# Designing a nanobody against GrlR

The surface covered by this nanobody lies mostly on β-strands of GrlR, a negative regulator of type III secretion in Pseudomonadota. Glycines and an alanine leave parts of it low and open, with hydrophobic and polar side chains standing around them.

Target sequence: MTVEALWSVEFVSNAGDVGAGVAIFENGNIYGGDGTYYYTGKYKIANSQVDATVKVVHYAGQPLSIFGHDPQPFDLTIGGPVSDSVMNLAGIRMDDVSKHMGLRLTKRAELP

Starting nanobody: EVQLVESGGGLVQAGGSLRLSCVASGITRSIYAAAWYRQPPGNERDWVATIFYSRIFYADSVKGRFTVSRDNAKNTLYLQMNSLEPEDTATYYCWDFQGRIWGQGTLVTVSS

Modelled complex:
Amino acid sequence: MTVEALWSVEFVSNAGDVGAGVAIFENGNIYGGDGTYYYTGKYKIANSQVDATVKVVHYAGQPLSIFGHDPQPFDLTIGGPVSDSVMNLAGIRMDDVSKHMGLRLTKRAELP
Amino acid sequence: EVQLVESGGGLVQAGGSLRLSCVASGITRSIYAAAWYRQPPGNERDWVATIFYSRIFYADSVKGRFTVSRDNAKNTLYLQMNSLEPEDTATYYCWDFQGRIWGQGTLVTVSS
């Protein structure tokens, strides 16, 4: 089982706001983005679980994330069971642990 | 499908204690990340506490009075509430990060 791939990401905050993006997992690194924010991070796999830290940075458009007005970078800690096709993961903001998200990752392409 | 059912609410005097349960059914996985929220009458839903894998977080207003625990064998999340105050009166909800769903809630009324 390998998580190295291009994934689509659908995410929902605890307030019910939704968003979507793409992410690449490769060699312990995460790269990705959506129309407003880009993501960079690192992940580890142990005991069929992924554990990741991801930095989210505004680059375009209005600085509105699924958490509200977010013009400054913020970090997420993300984790959950790994799978070959769909991963249902959990995330929290490291700067505000009351801000929660669920993530559904769907494998879309193998890496070149 | 995943369903969450909260129970254990009721009427209690200030200074008293209650233990709430949140039972997850229809899941084929353990509950790795979940949270308790509460909605006071006529108000927005407020965060109370979170279990995120091995980490536990509490809202400042409940630290030292409330304790979250988990029984993975029963897919159940608990909220032990001690030293209850009238301001703790609310409907208490649990939220499963990975399923991205809420329970129905259980009403707690703390009388002065």

Structures were modeled, and every verdict on binding was a prediction from the modeled interface, not a measurement. Numbering runs sequentially along each chain, without an antibody scheme. Edits always refer to the binder, and the starting nanobody served as the first working design.

## T50L+F57W

In the binder's CDR2, T50 hydrogen-bonded to target H100 and packed against it, while F57 rested on target I92 and V97. Predicted affinity decreased sharply, and the working design stayed as it was. The variant could not be placed reliably on GrlR. Leucine has no hydroxyl to offer the histidine, and tryptophan needs more room than phenylalanine, so either edit could have been responsible.

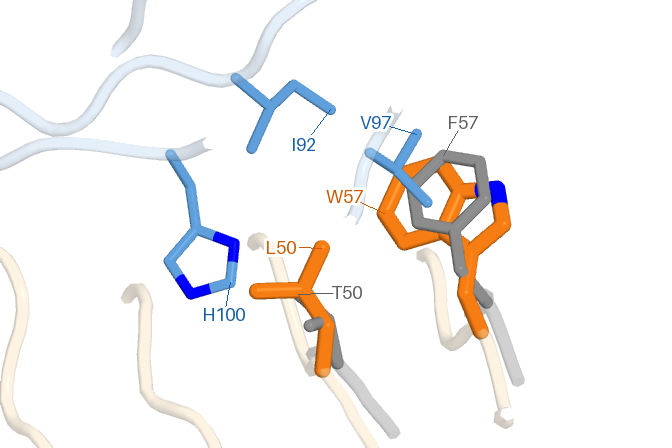
T50L+F57W near target I92, V97 and H100, with old side chains in gray, new ones in orange and target residues in blue. The close-ups each come from a single predicted structure, whose polar contacts are dashed; the description keeps to bonds found in a majority of the models.

## F52L+Y53G

Also in CDR2, F52 lay across target T77, A90, G91 and I92, and Y53 packed on target G79 and G80, hydrogen-bonding to their backbone. The variant scored below the working design and was dropped. Binder L52 no longer reached target G91, and G53 made no lasting contact. Binder R55 gained a hydrogen bond to target T77, but CDR3 lost contacts. The smaller side chains probably covered the strands less completely.

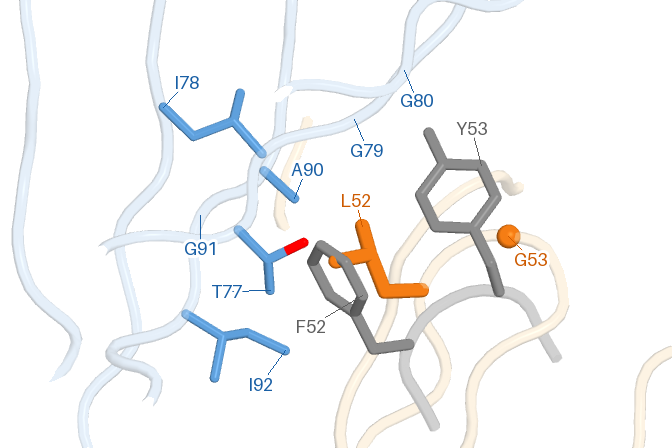
F52L+Y53G beside target T77, G79, G80, A90, G91 and I92.

## A33Y+R100T

A33 in CDR1 only grazed target A90. R100 in CDR3 packed on target V12, G102 and R104 and hydrogen-bonded to target N88, with its positive charge close to that of R104. The pair was predicted to boost binding, and this variant became the working design.

Binder Y33 covered target G79, G80 and A90, forming hydrogen bonds to target Q49 and the G80 backbone. Binder Y53 shifted from those glycines to Q49, while T100 still touched target V12 and G102. Glycines leave the backbone exposed, which suits a flat ring with a polar tip, and threonine removed a likely charge repulsion. Both effects may have contributed.

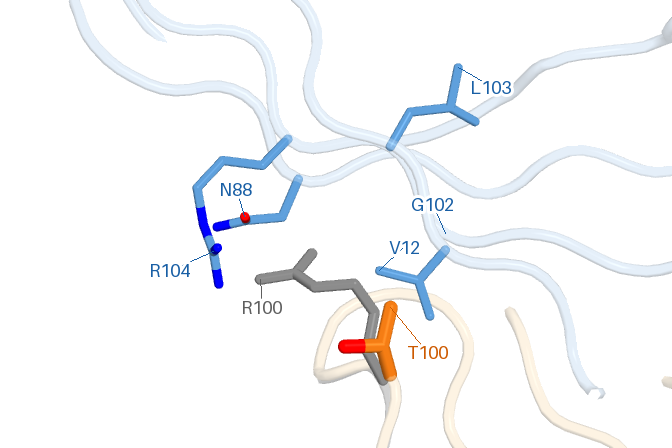
R100T with target V12, N88, G102 and R104.

## Y33G+T50P

These edits replaced binder Y33, lying over target G79, G80 and A90, and binder T50, a partner of target H100. The result was expected to be a far weaker binder and was discarded. No dependable binding pose emerged. Glycine would leave the low patch uncovered, while proline would lose the hydrogen bond and could distort the binder's strand.

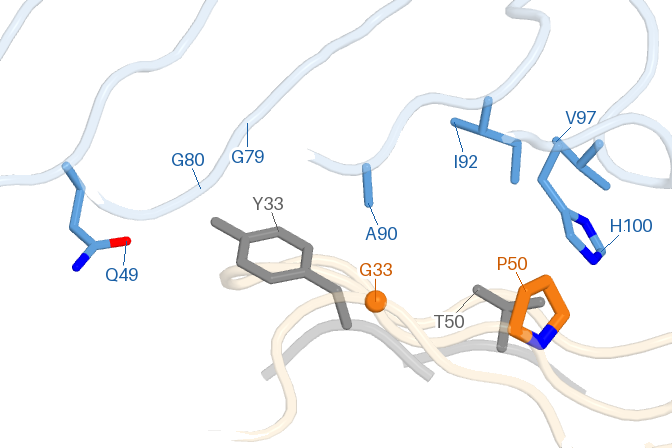
Y33G+T50P near target Q49, G79, G80, A90 and H100.

## Y53G+F97Q

Binder Y53 now leaned on target Q49, and F97 in CDR3 packed against target A90, I92 and H100. This variant scored far below the working design, which was kept. Binder G53 had no stable partner, and Q97 touched target L89 and A90, leaving I92 and H100. Binder Y33 traded its hydrogen bonds for one to target H100. A flexible polar chain in place of a hydrophobic ring may have let the interface slip, although the edits were not separated.

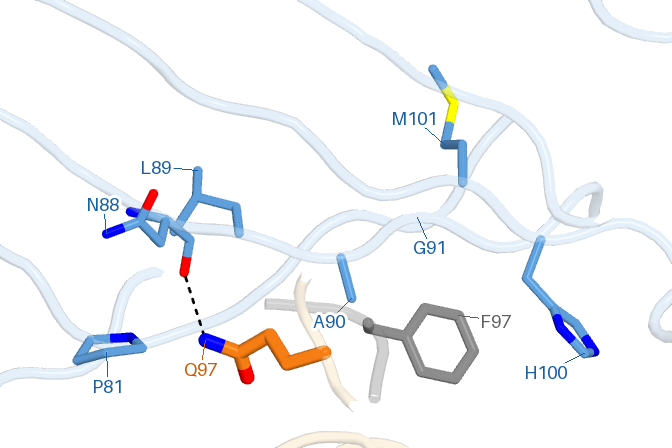
F97Q among target L89, A90, G91 and H100.

## T28I+Y32D

Neither T28 nor Y32, both in CDR1, held a persistent contact with GrlR in the working design. Predicted affinity increased, and both edits were carried forward into a new working design. Binder I28 and D32 made no lasting target contacts either, so the contacts did not explain the gain. An indirect effect on the loop's shape was possible.

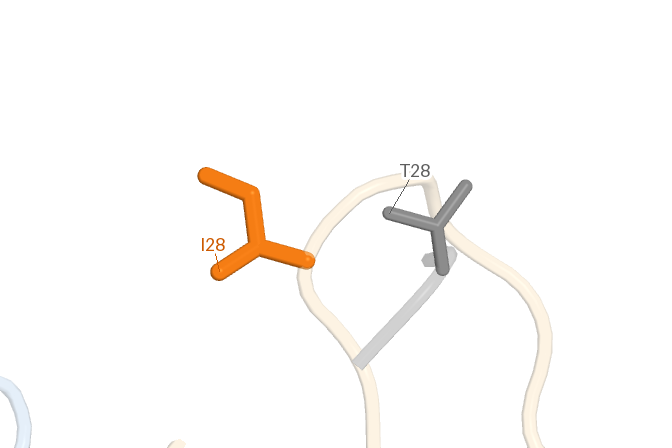
T28I, with no target residue near enough to be drawn.

## F52L+R55Q

By now binder F52 spanned target T77, I78, G79, A90, G91 and I92, and R55 in CDR2 hydrogen-bonded to T77. The edits were predicted to diminish binding greatly and were not kept. The model gave no trustworthy pose. Leucine offers less flat surface than phenylalanine, and the shorter glutamine may not have reached the threonine.

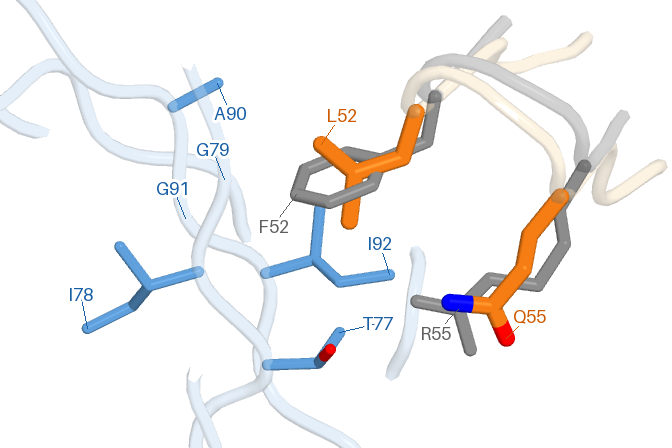
F52L+R55Q near target T77, I78, G79, A90, G91 and I92.

## Y33F+Y53F

Each edit removed a hydroxyl. Binder Y33 hydrogen-bonded to target Q49 and the G80 backbone, whereas Y53 simply packed against Q49. The variant was expected to be a weaker binder, so both tyrosines stayed. The new rings preserved the packing, but binder F33 made neither hydrogen bond, and binder Q98 lost touch with target P81. This pointed to the Y33 hydroxyl as the likelier cause, without isolating it.

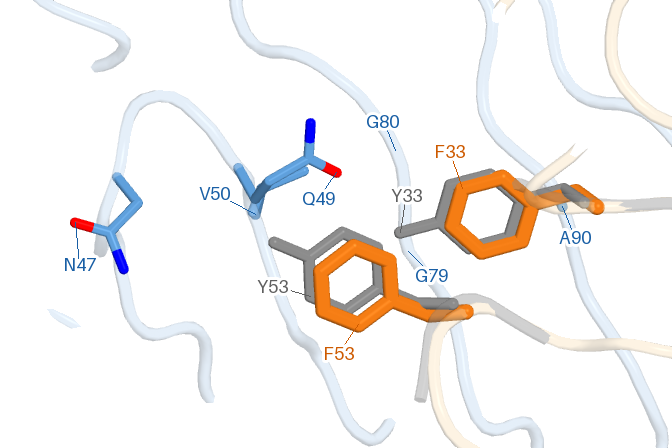
Y33F+Y53F with target Q49, G79, G80 and A90.

## F52T+T100L

Binder F52 bridged the target strands carrying G79 and G91, and binder T100 touched target G102. Predicted affinity decreased steeply, leaving the working design unchanged. The complex could not be modeled with confidence. A small polar threonine probably could not replace the ring's broad coverage, though the bulkier leucine in CDR3 may also have interfered.

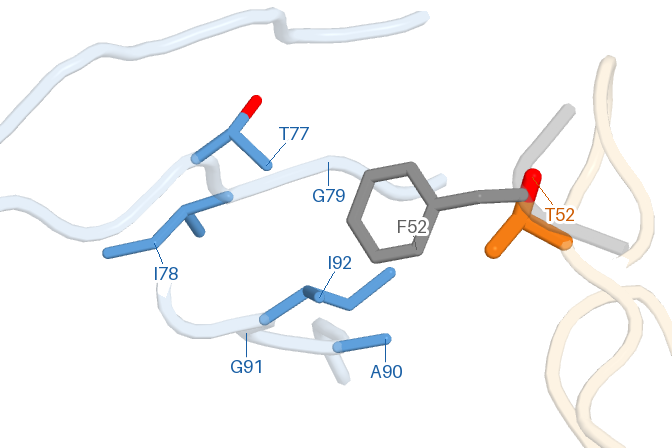
F52T beside target T77, I78, G79, A90, G91 and I92.

## Y33D+Y53F

Binder Y33 covered the target's glycine patch, and both it and binder Y53 contacted target Q49. The variant scored far below the working design and was set aside. Its placement on GrlR was uncertain. Since Y53F had retained a pose alongside Y33F, suspicion fell on the aspartate, which would put a short, charged group against an uncharged surface.

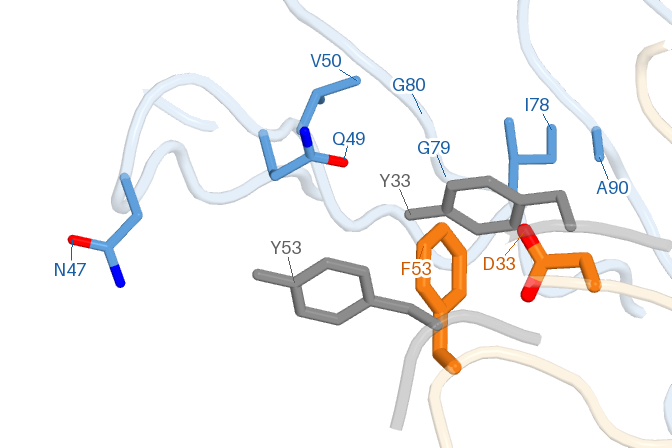
Y33D+Y53F near target Q49, G79, G80 and A90.

## T50D+W95Y

Binder T50 hydrogen-bonded to target H100, and W95 in CDR3 packed on target N14, H100 and M101. A large decrease in predicted affinity followed, and neither edit was retained. No reliable pose was found. Aspartate can pair with histidine, but burying its charge may have been costly, and tyrosine offers a smaller face than tryptophan.

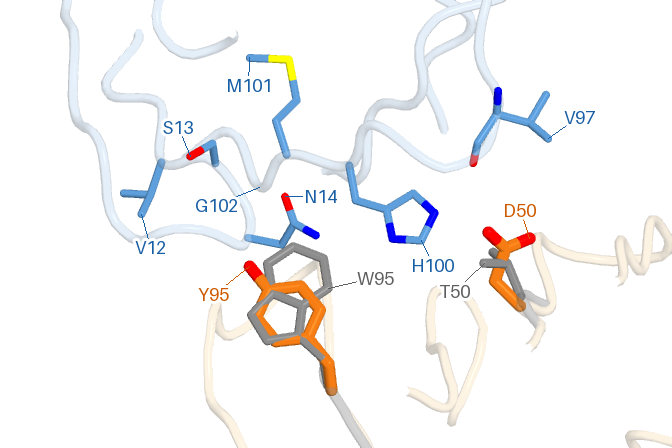
T50D+W95Y around target N14, H100 and M101.

## F52L+Y53H

Binder F52 lay over the strands around target G79 and G91, with its neighbor Y53 against target Q49. This combination was predicted to diminish binding severely and was rejected. The variant had no well-defined position on the target. Every variant replacing F52 had fared worse, which suggested a need for its ring, although each also carried a second edit.

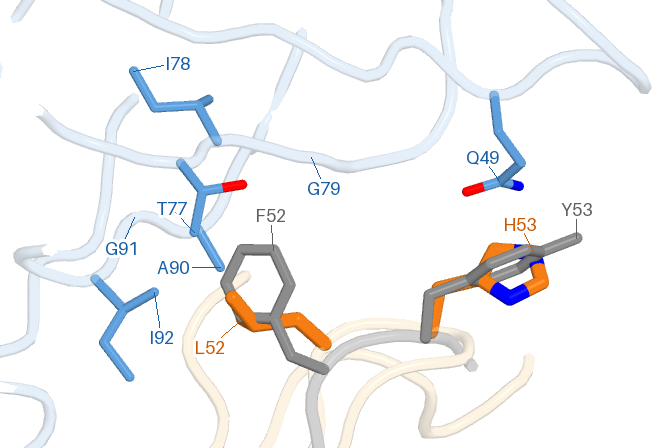
F52L+Y53H with target Q49, T77, G79, A90, G91 and I92.

## A35Y+W95Y

A35, at the end of CDR1, barely reached target H100, while binder W95 packed on that histidine and on target N14 and M101. The variant was expected to be a much weaker binder, and the working design stood. Modeling gave no convincing complex. A tyrosine at 35 may have crowded the closely surrounded histidine, or the loss of tryptophan may have been enough.

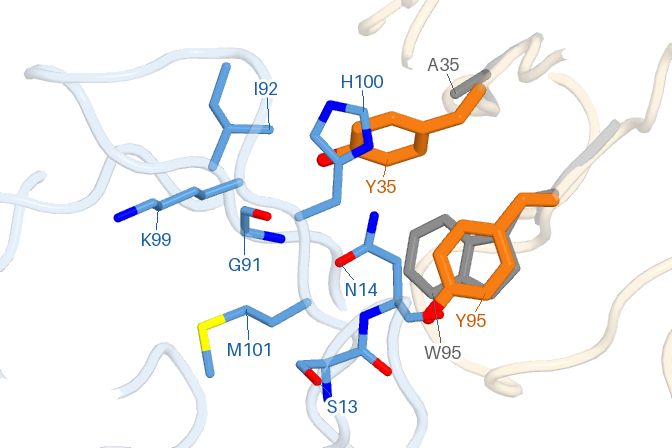
A35Y+W95Y near target N14, I92, H100 and M101.

## Y33S+F57E

Binder Y33 packed over target G79, G80 and A90, and F57 covered target I92 and V97. Predicted affinity decreased greatly, so the edits were dropped. Binder S33 only brushed target A90, and E57 kept V97 but lost I92. Binder Y53 returned to the glycine backbone, while R55 lost its bond to target T77. Serine was probably too short for the low patch, and glutamate poorly suited to a hydrophobic one.

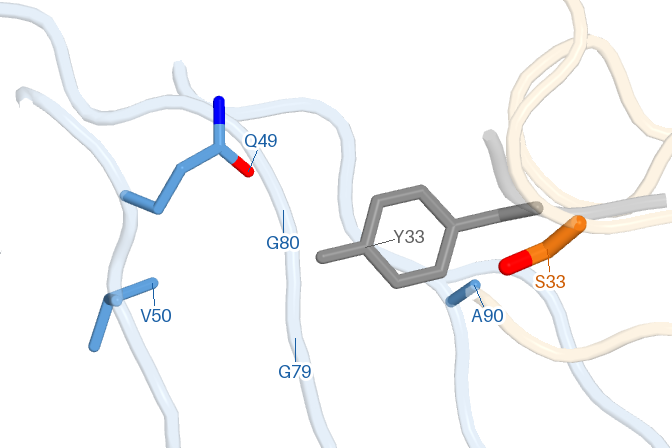
Y33S beside target Q49, G79, G80 and A90.

## Y53G+F57Y

Binder Y53 rested against target Q49, and F57 against target I92 and V97. The variant scored about level with the working design and did not replace it. Binder Y57 preserved both hydrophobic contacts, G53 made no stable contact, and F52 lost target G79. With Y33 covering the glycines, the ring at 53 appeared dispensable, unless Y57 compensated for its loss.

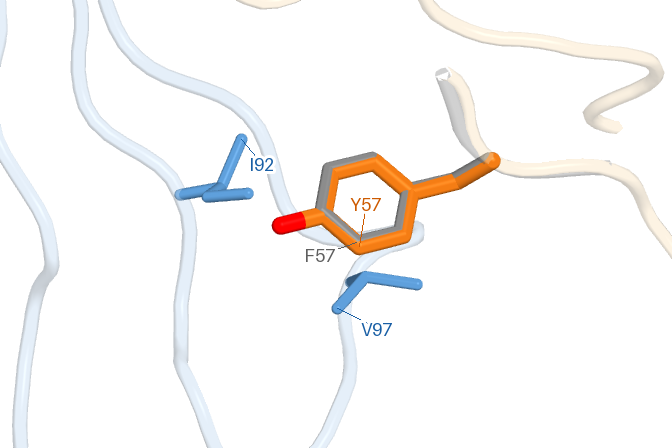
F57Y with target I92 and V97.

## Y33N+F97Y

Binder Y33 hydrogen-bonded to target Q49 and the G80 backbone, and F97 packed on target A90, I92 and H100. The pair was predicted to diminish binding substantially and was not adopted. No credible pose remained. Asparagine lacks tyrosine's reach and broad face, and an added hydroxyl at 97 may have had neither room nor a partner.

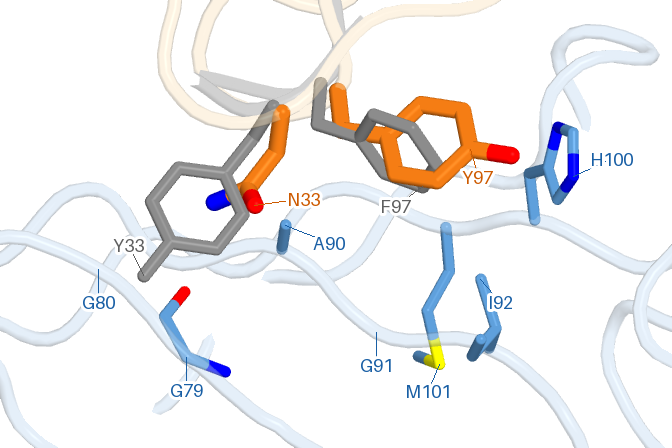
Y33N+F97Y near target G79, G80, A90, I92 and H100.

## The best design

The best design carried T28I+Y32D+A33Y+R100T. It was expected to be a far stronger binder than the starting nanobody, and its interface was modeled with confidence.

Final sequence: EVQLVESGGGLVQAGGSLRLSCVASGIIRSIDYAAWYRQPPGNERDWVATIFYSRIFYADSVKGRFTVSRDNAKNTLYLQMNSLEPEDTATYYCWDFQGTIWGQGTLVTVSS

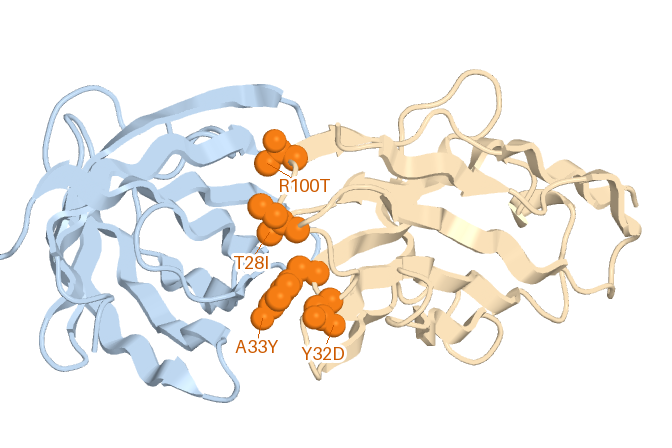
The whole final complex, with the target in pale blue, the binder in pale orange and side chains that differ from the start as orange spheres.

## What GrlR wants from a binder

The predictions favored aromatic rings laid across the target's low strand surface: tyrosine at binder position 33, with its hydroxyl available to target Q49 and the G80 backbone, and phenylalanine at 52 over target G91 and its neighbors. Target I92 and V97 suited phenylalanine or tyrosine at binder position 57. Around target H100, the favored arrangement was a small hydrogen-bonding T50 with hydrophobic W95 and F97, supported by the binder's unedited framework residues Y37 and W47.

Binder position 53 appeared more forgiving. The best design also had an uncharged threonine at 100, in place of an arginine near target R104, and I28 and D32, whose joint benefit remained unexplained. Because edits came in pairs, these single-position preferences were inferences. Overall, the predictions argued against shrinking the central rings, placing acidic side chains at binder positions 33, 50 or 57, and adding bulk beside target H100.